The target is the cytoskeleton protein RodZ-like C-terminal domain-containing protein from unclassified Candidatus Rokubacteria.

Target sequence: MAAVTSPYHLVARVSEPTWIRVRTEDGRLSEETIPAGQVREWVSNGPFVLTIGNAGGVSFELNGRVLPALGPSGAVISRLVLPPQQ

Starting minibinder sequence: NNNISIEEFEDIMFKKVGRVAKANGVSLQGKFKFLPVVSKIIRQIEKIKSSKKVRKIIRKIIKIVSKIDDAKELMKALKKILKELEKLNAQ

Predicted starting complex, target first:
């Protein structure tokens, strides 16, 4: 019996308007410019690949754990893999 | 031959938008107009089945955008590229 990876639960809490593109391991794609004060969530059985148009405008939680800040306001982050792979 | 993957292309294009926007003082709202156009270009390329055709198209697009440092010119080029890809995939 193969080990089943626990679902990943990603939460974005937006403090400044930001464009977020999220690809899940099953190929689903979500993209949206999200207003300040909004929350979005994604669930996947594998890693997420993110592109973020305003790194300083969003805080992420992964499986209930708040991730370190991604960068300053206005910074574009491309193809950030969460959780990080080794 | 340079075999740039679609994942590498994606990274190059989003980072190019970021650099041009920063260099031109483009507002956050202005930047958010560029990013969806890049995403649509990537989605059109993902529809192309031939890996050789994909590589040729990616190289051509990178060559075009690498020469552009002006935000207005970049948006115009991106929209033209998207329109051409949409026509290609509509056949």
């Amino acid at each position: 019996m193969a080990a089943v990876t626990s679902p990943y639960h990603l939460v974005a809490r937006v403090s400044e308007p930001t464009w977020i593109r999220v690809r899940t391991e099953d190929g689903r794609l979500s993209e949206e410019t999200i207003p300040a004060g909004q929350v979005r969530e994604w669930v996947s059985n594998g890693p997420f690949v993110l592109t973020i148009g305003n790194a300083g405008g969003v805080s992420f939680e992964l499986n209930g754990r708040v991730l370190p800040a991604l960068g300053p306001s206005g910074a574009v982050i491309s193809r950030l893999v969460l959780p990080p792979q080794q | 031959n340079n075999n740039i993957s679609i994942e590498e292309f994606e990274d190059i294009m989003f980072k190019k938008v970021g650099r041009v926007a920063k260099a031109n003082g483009v507002s956050l709202q202005g930047k958010f107009k560029f990013l969806p156009v890049v995403s649509k270009i990537i989605r059109q390329i993902e529809k192309i089945k031939s890996s050789k055709k994909v590589r040729k198209i990616i190289r051509k697009i990178i060559k075009i955008v690498s020469k552009i440092d002006d935000a207005k010119e970049l948006m115009k080029a991106l929209k033209k590229i998207l329109k051409e890809l949409e026509k290609l995939n509509a056949q």

All structures and binding outcomes here are predictions from modeled interfaces, not measurements.

## Candidate 1: I4V+K15L

Predicted affinity following I4V+K15L turns out higher, and both mutations are carried forward. Binder position 4 lies in a loop and makes no lasting target contact with either side chain. In helix 1, K15 rests against target S78, whereas L15 also reaches V76. Binder K31 gains a hydrogen bond to the target's G53 backbone. Removing a positive charge near an arginine-bearing surface may help, although the two mutations are not separated here.

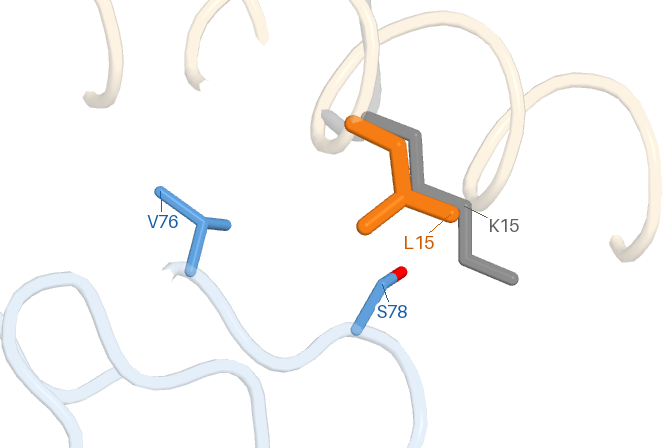
K15L beside target V76 and S78, with the old side chain gray, the new one orange and target residues blue. Throughout, dashed lines are the polar contacts of just the one model drawn; the text follows the consensus of the predictions, so the two can differ.

## Candidate 2: F32R

F32R yields a binder predicted to grip the target far less firmly than the best design so far. In helix 2, F32 lies against target P17, T18, W19, T33, G53 and N54. The mutant cannot be placed reliably, which suggests that a flexible, charged side chain is a poor substitute for a flat ring in this patch.

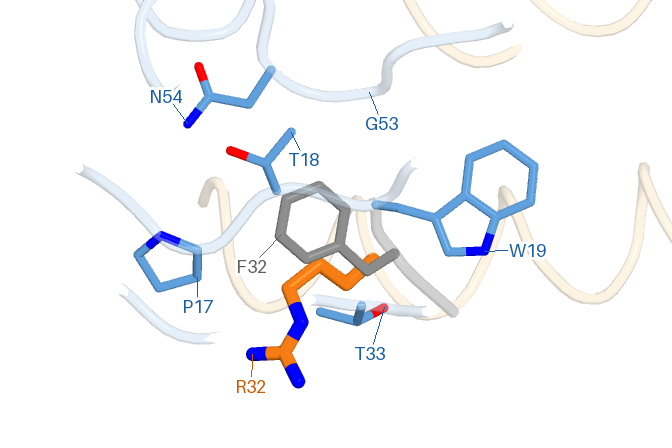
F32R with target P17, T18, W19, T33, G53 and N54.

## Candidate 3: E7L+S39G

On this prediction, E7L+S39G would make binding much weaker. In helix 1, L7 still touches target R79 but lacks glutamate's complementary charge, and binder E10 and D11 lose their packing against that arginine. In helix 2, S39 contacts target W19 and hydrogen-bonds to R21 and E31, while G39 only grazes E31. Glycine removes the hydroxyl and may also loosen the helix, but either mutation could be responsible.

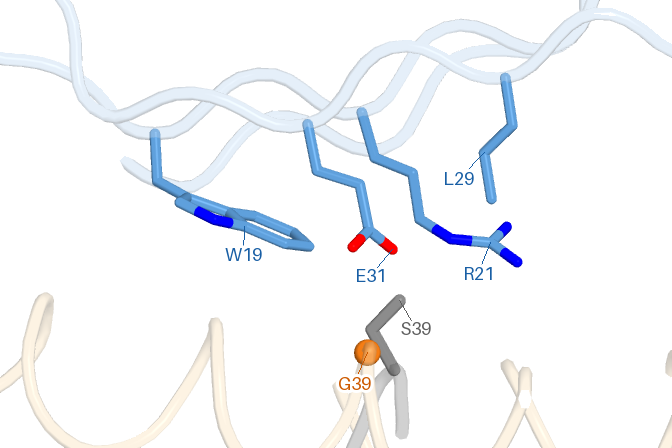
S39G with target W19, R21, L29 and E31.

## Candidate 4: L35I+R43Q

Computed affinity after L35I+R43Q is far lower. Both positions lie in helix 2, where L35 rests on target W19, and R43 contacts L29 and forms a salt bridge with E31. The mutant has no dependable bound structure. Isoleucine branches closer to the backbone and glutamine cannot form the salt bridge, so both are plausible causes.

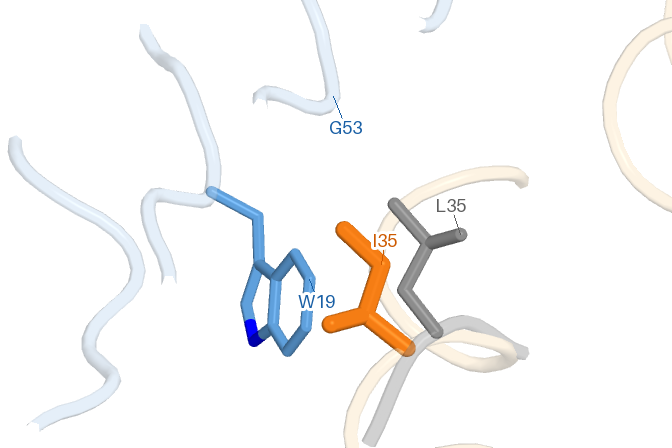
L35I, overlaid on the earlier design's pose, with target W19 and G53.

## Candidate 5: F14Y

F14Y gives a binder expected to hold the target much less tightly than the best design so far. In helix 1, F14 sits against target W19, R21 and T51. Y14 keeps W19 and T51 but trades R21 for S78. The added hydroxyl may be hard to accommodate and displace the ring, though this modest change in contacts does not fully explain so large a loss.

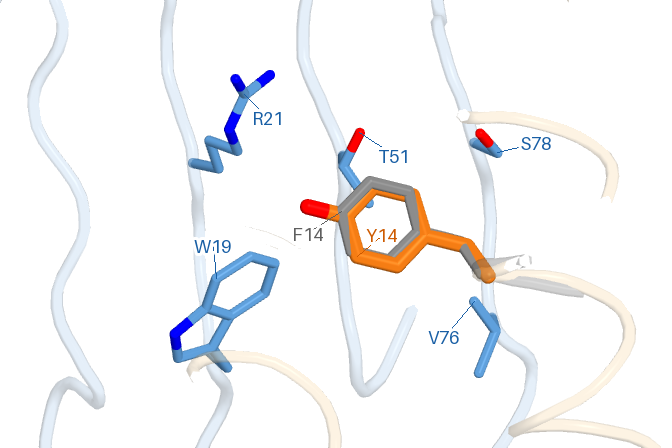
F14Y with target W19, R21, T51, V76 and S78.

## Candidate 6: E10D+L35V

The model indicates that E10D+L35V would weaken binding greatly. In helix 1, E10 forms a salt bridge with target R21 and leans on R79, while L35 covers W19. The mutant's placement is uncertain. Both replacements keep their chemical class but are shorter, so one or both may fail to reach their partners.

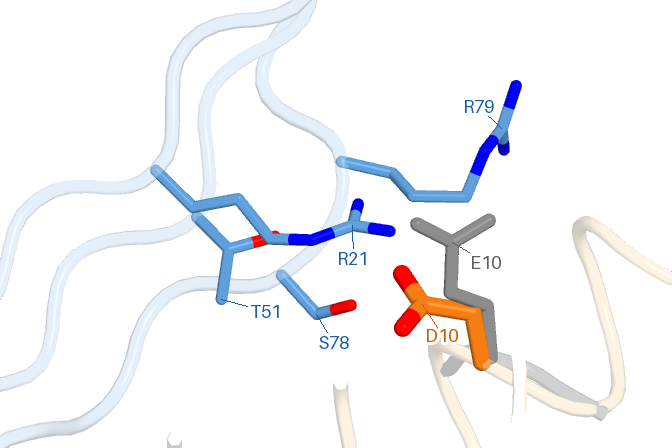
E10D, overlaid on the earlier design's pose, with target R21, T51, S78 and R79.

## Candidate 7: L35W

Predicted affinity following L35W turns out far lower. Leucine's contact with target W19 gives way to a complex that cannot be modeled with confidence. Tryptophan is also hydrophobic, so its bulk is the likelier problem at a position that seems to demand a close fit.

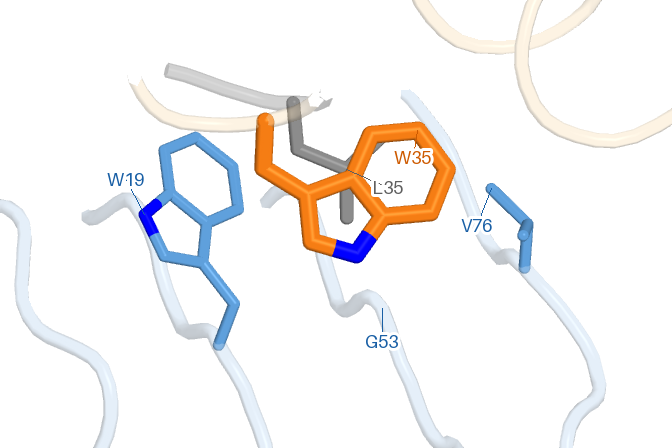
L35W with target W19, G53 and V76.

## Candidate 8: K31L+F32N

K31L+F32N yields a binder modeled to grip less firmly than the best design so far. In helix 2, L31 touches target G74 and V76 but cannot make lysine's hydrogen bonds to the G53 and G74 backbone. N32 retains only T33 from phenylalanine's broad footprint. Binder L35 gains contact with G53, but the D11 contact with target R79, the F14 contact with R21 and the R43 salt bridge to E31 disappear. The interface appears to shift, and neither mutation can be singled out.

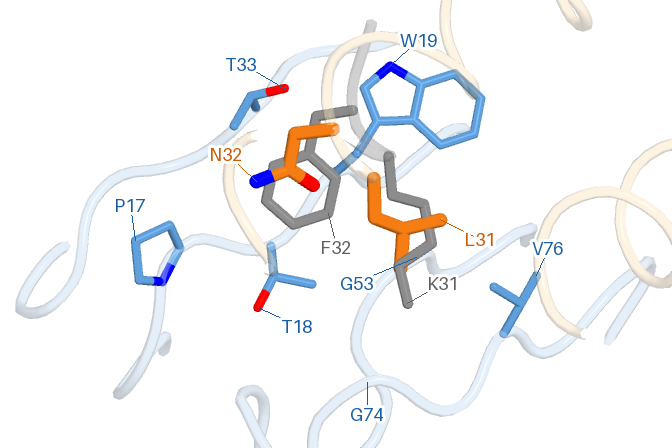
F32N and K31L with target P17, T18, W19, T33, G53, G74 and V76.

## Candidate 9: E10R

On this prediction, E10R would make binding far weaker. The glutamate that pairs with target R21 and lies beside R79 becomes positively charged, and no reliable binding arrangement emerges. Repulsion from these arginines is a likely explanation.

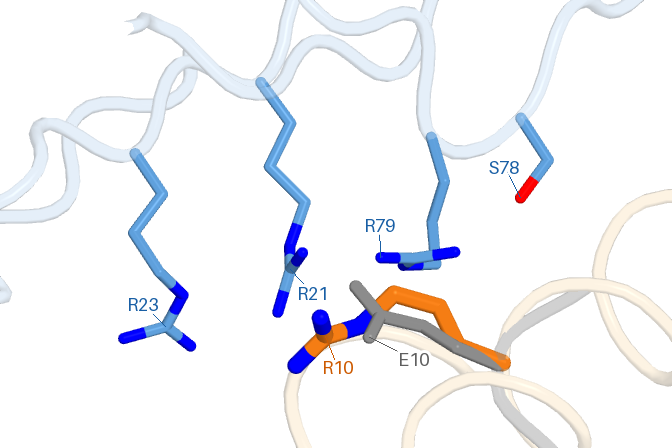
E10R, overlaid on the earlier design's pose, with target R21, R23, S78 and R79.

## Candidate 10: F32L+L35I

Expected affinity after F32L+L35I is much lower. Both original side chains contact target W19, with F32 extending across the neighboring patch, and the mutant cannot be positioned with confidence. Since both replacements are nonpolar, hydrophobicity alone seems insufficient at one or both positions.

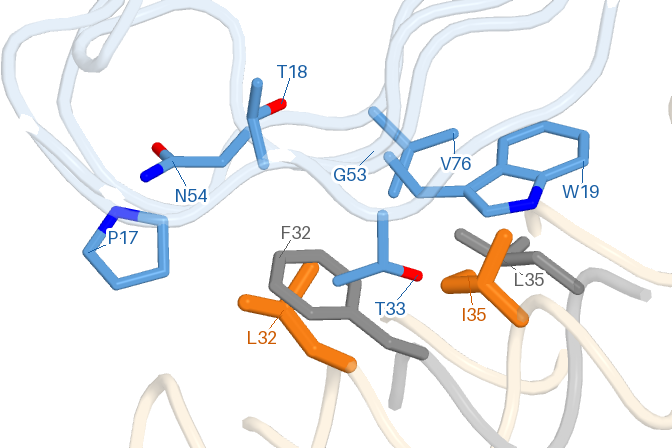
F32L and L35I with target P17, T18, W19, T33, G53, N54 and V76.

## Candidate 11: V4I+K79Q

V4I+K79Q gives a binder predicted to hold about as firmly as the best design so far, and is not adopted. Neither binder position 4, in its loop, nor binder position 79, in helix 4, engages the target steadily before or after. Restoring I4 at no apparent cost suggests that K15L supplied the earlier gain.

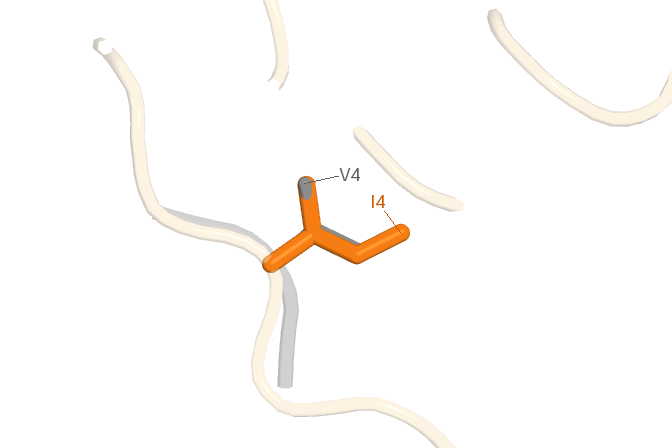
V4I, with no target residue close enough to be drawn.

## Candidate 12: P36A

The model indicates that P36A would make binding stronger, and it is carried forward. In helix 2, P36 rests against target W19, whereas A36 only brushes it, and binder K31 loses its hydrogen bond to G53. These contacts do not explain the gain. Proline lacks the backbone NH needed for helical hydrogen bonding, so alanine may steady the helix that presents F32, L35 and S39.

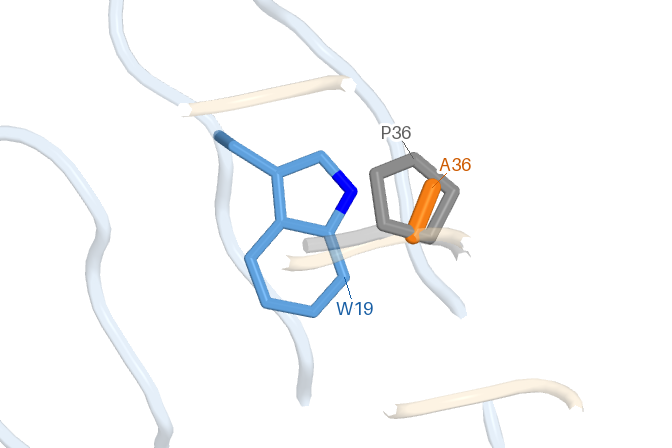
P36A with target W19.

## Candidate 13: D11T

Predicted affinity following D11T turns out about unchanged, so D11 stays. In helix 1, aspartate hydrogen-bonds to target S78 and touches R79. Threonine keeps that bond and leans on S78 instead, while binder E10 loses its packing against R79. The hydrogen bond may matter more here than the negative charge.

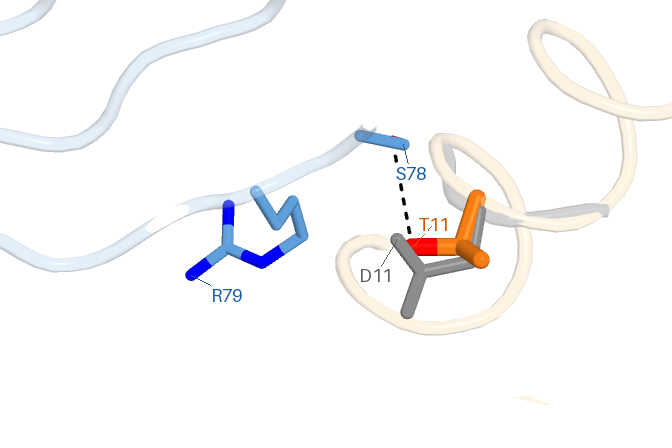
D11T with target S78 and R79.

## Candidate 14: L35Q

L35Q yields a binder expected to grip far less firmly than the best design so far. The leucine against target W19 becomes a polar amide, and the bound structure is no longer dependable. Together with L35W, this suggests that the position needs both nonpolar character and the appropriate size.

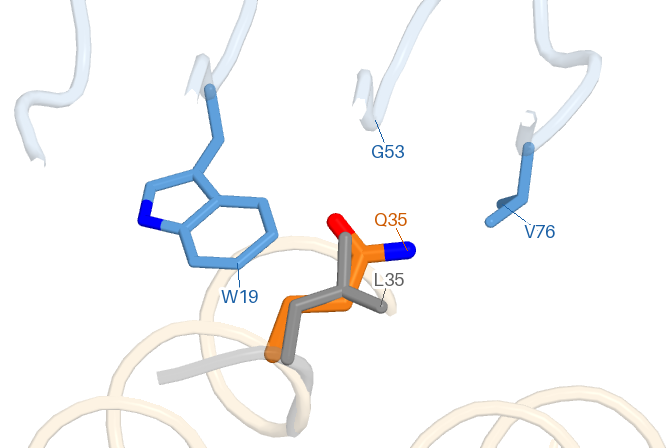
L35Q with target W19, G53 and V76.

## Candidate 15: L15Q

On this prediction, L15Q would leave binding much the same, and L15 is retained. Leucine rests against target S78, whereas glutamine hydrogen-bonds to S78 and the V76 backbone. Polar and nonpolar contacts thus seem interchangeable here. Both residues are uncharged, consistent with the idea that removing lysine's charge helps.

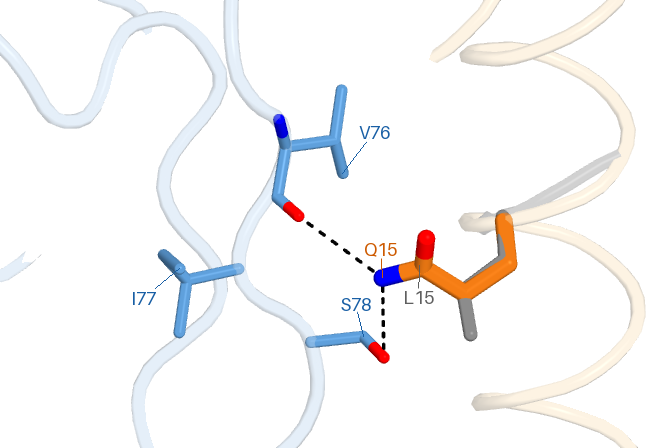
L15Q with target V76, I77 and S78.

## Candidate 16: D11Y+F14Q

Computed affinity after D11Y+F14Q is far lower. The mutations replace D11, which engages target S78 and R79, and F14, which lies against W19, R21 and T51. The mutant cannot be placed reliably. Loss of the phenyl ring fits the sensitivity seen with F14Y, but a bulky Y11 could also interfere.

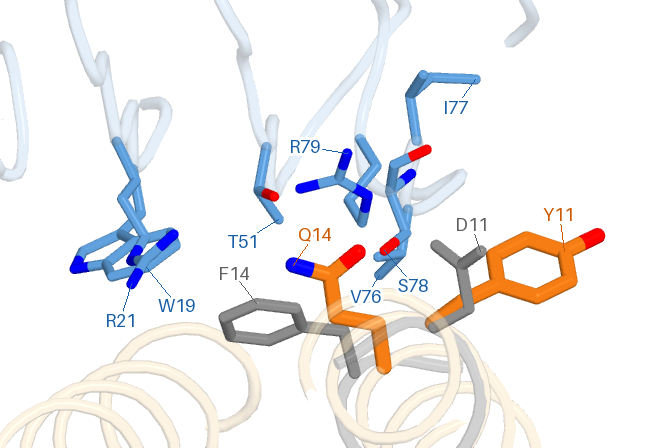
F14Q and D11Y, overlaid on the earlier design's pose, with target W19, R21, T51, V76, I77, S78 and R79.

## Candidate 17: R43K

R43K gives a binder modeled to hold about as firmly as the best design so far, and is not adopted. Lysine preserves both the contact with target L29 and the salt bridge to E31. Either long, positively charged side chain appears adequate.

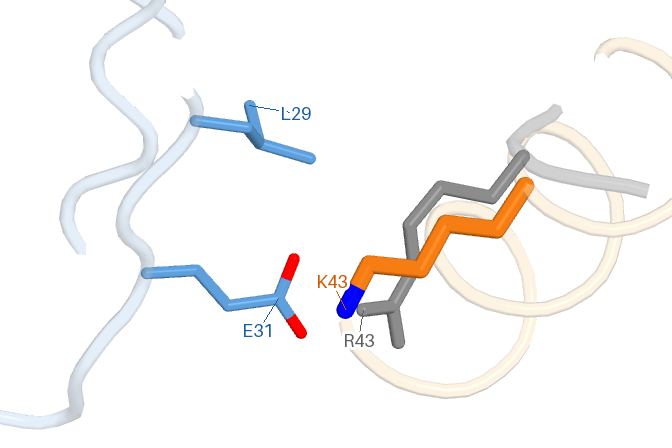
R43K with target L29 and E31.

## Final design and target preferences

The best design overall is candidate 12, carrying I4V+K15L+P36A. It is predicted to bind far more strongly than the starting design, with a confidently modeled interface.

Final sequence: NNNVSIEEFEDIMFLKVGRVAKANGVSLQGKFKFLAVVSKIIRQIEKIKSSKKVRKIIRKIIKIVSKIDDAKELMKALKKILKELEKLNAQ

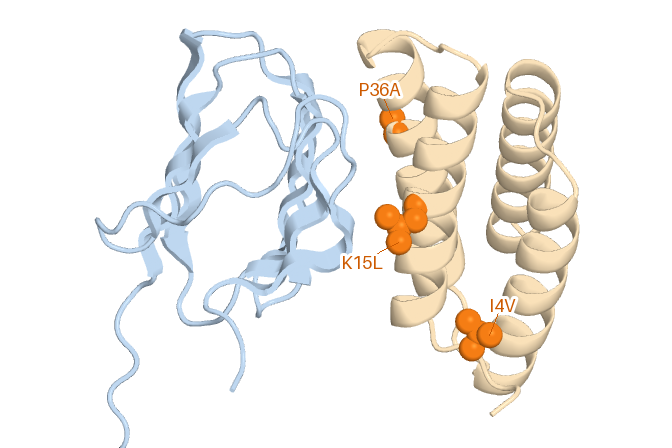
The final complex, with the target pale blue, the binder pale orange and side chains that differ from the start as orange spheres.

The predictions favor a closely fitted nonpolar cluster around target W19, formed by binder F14, F32 and L35. Each fares badly when mutated alone, whether by adding a hydroxyl at 14, a charge at 32, or bulk or polarity at 35.

Around this cluster, the predictions favor complementary polar groups. Binder E10 pairs with target R21 and R79, and reversing its charge should be avoided. Arginine or lysine at 43 suits target E31, and aspartate or threonine at 11 suits S78. Binder S39, bonding to R21 and E31, and K31, bonding to the G74 backbone, appear worth keeping, as does E7 beside R79, although each is changed only alongside another mutation. Binder L28 against target N54 and the E46 salt bridge to R23 complete the interface but remain untested.

Finally, the models favor an uncharged leucine or glutamine at binder position 15, and alanine over proline at 36 within helix 2.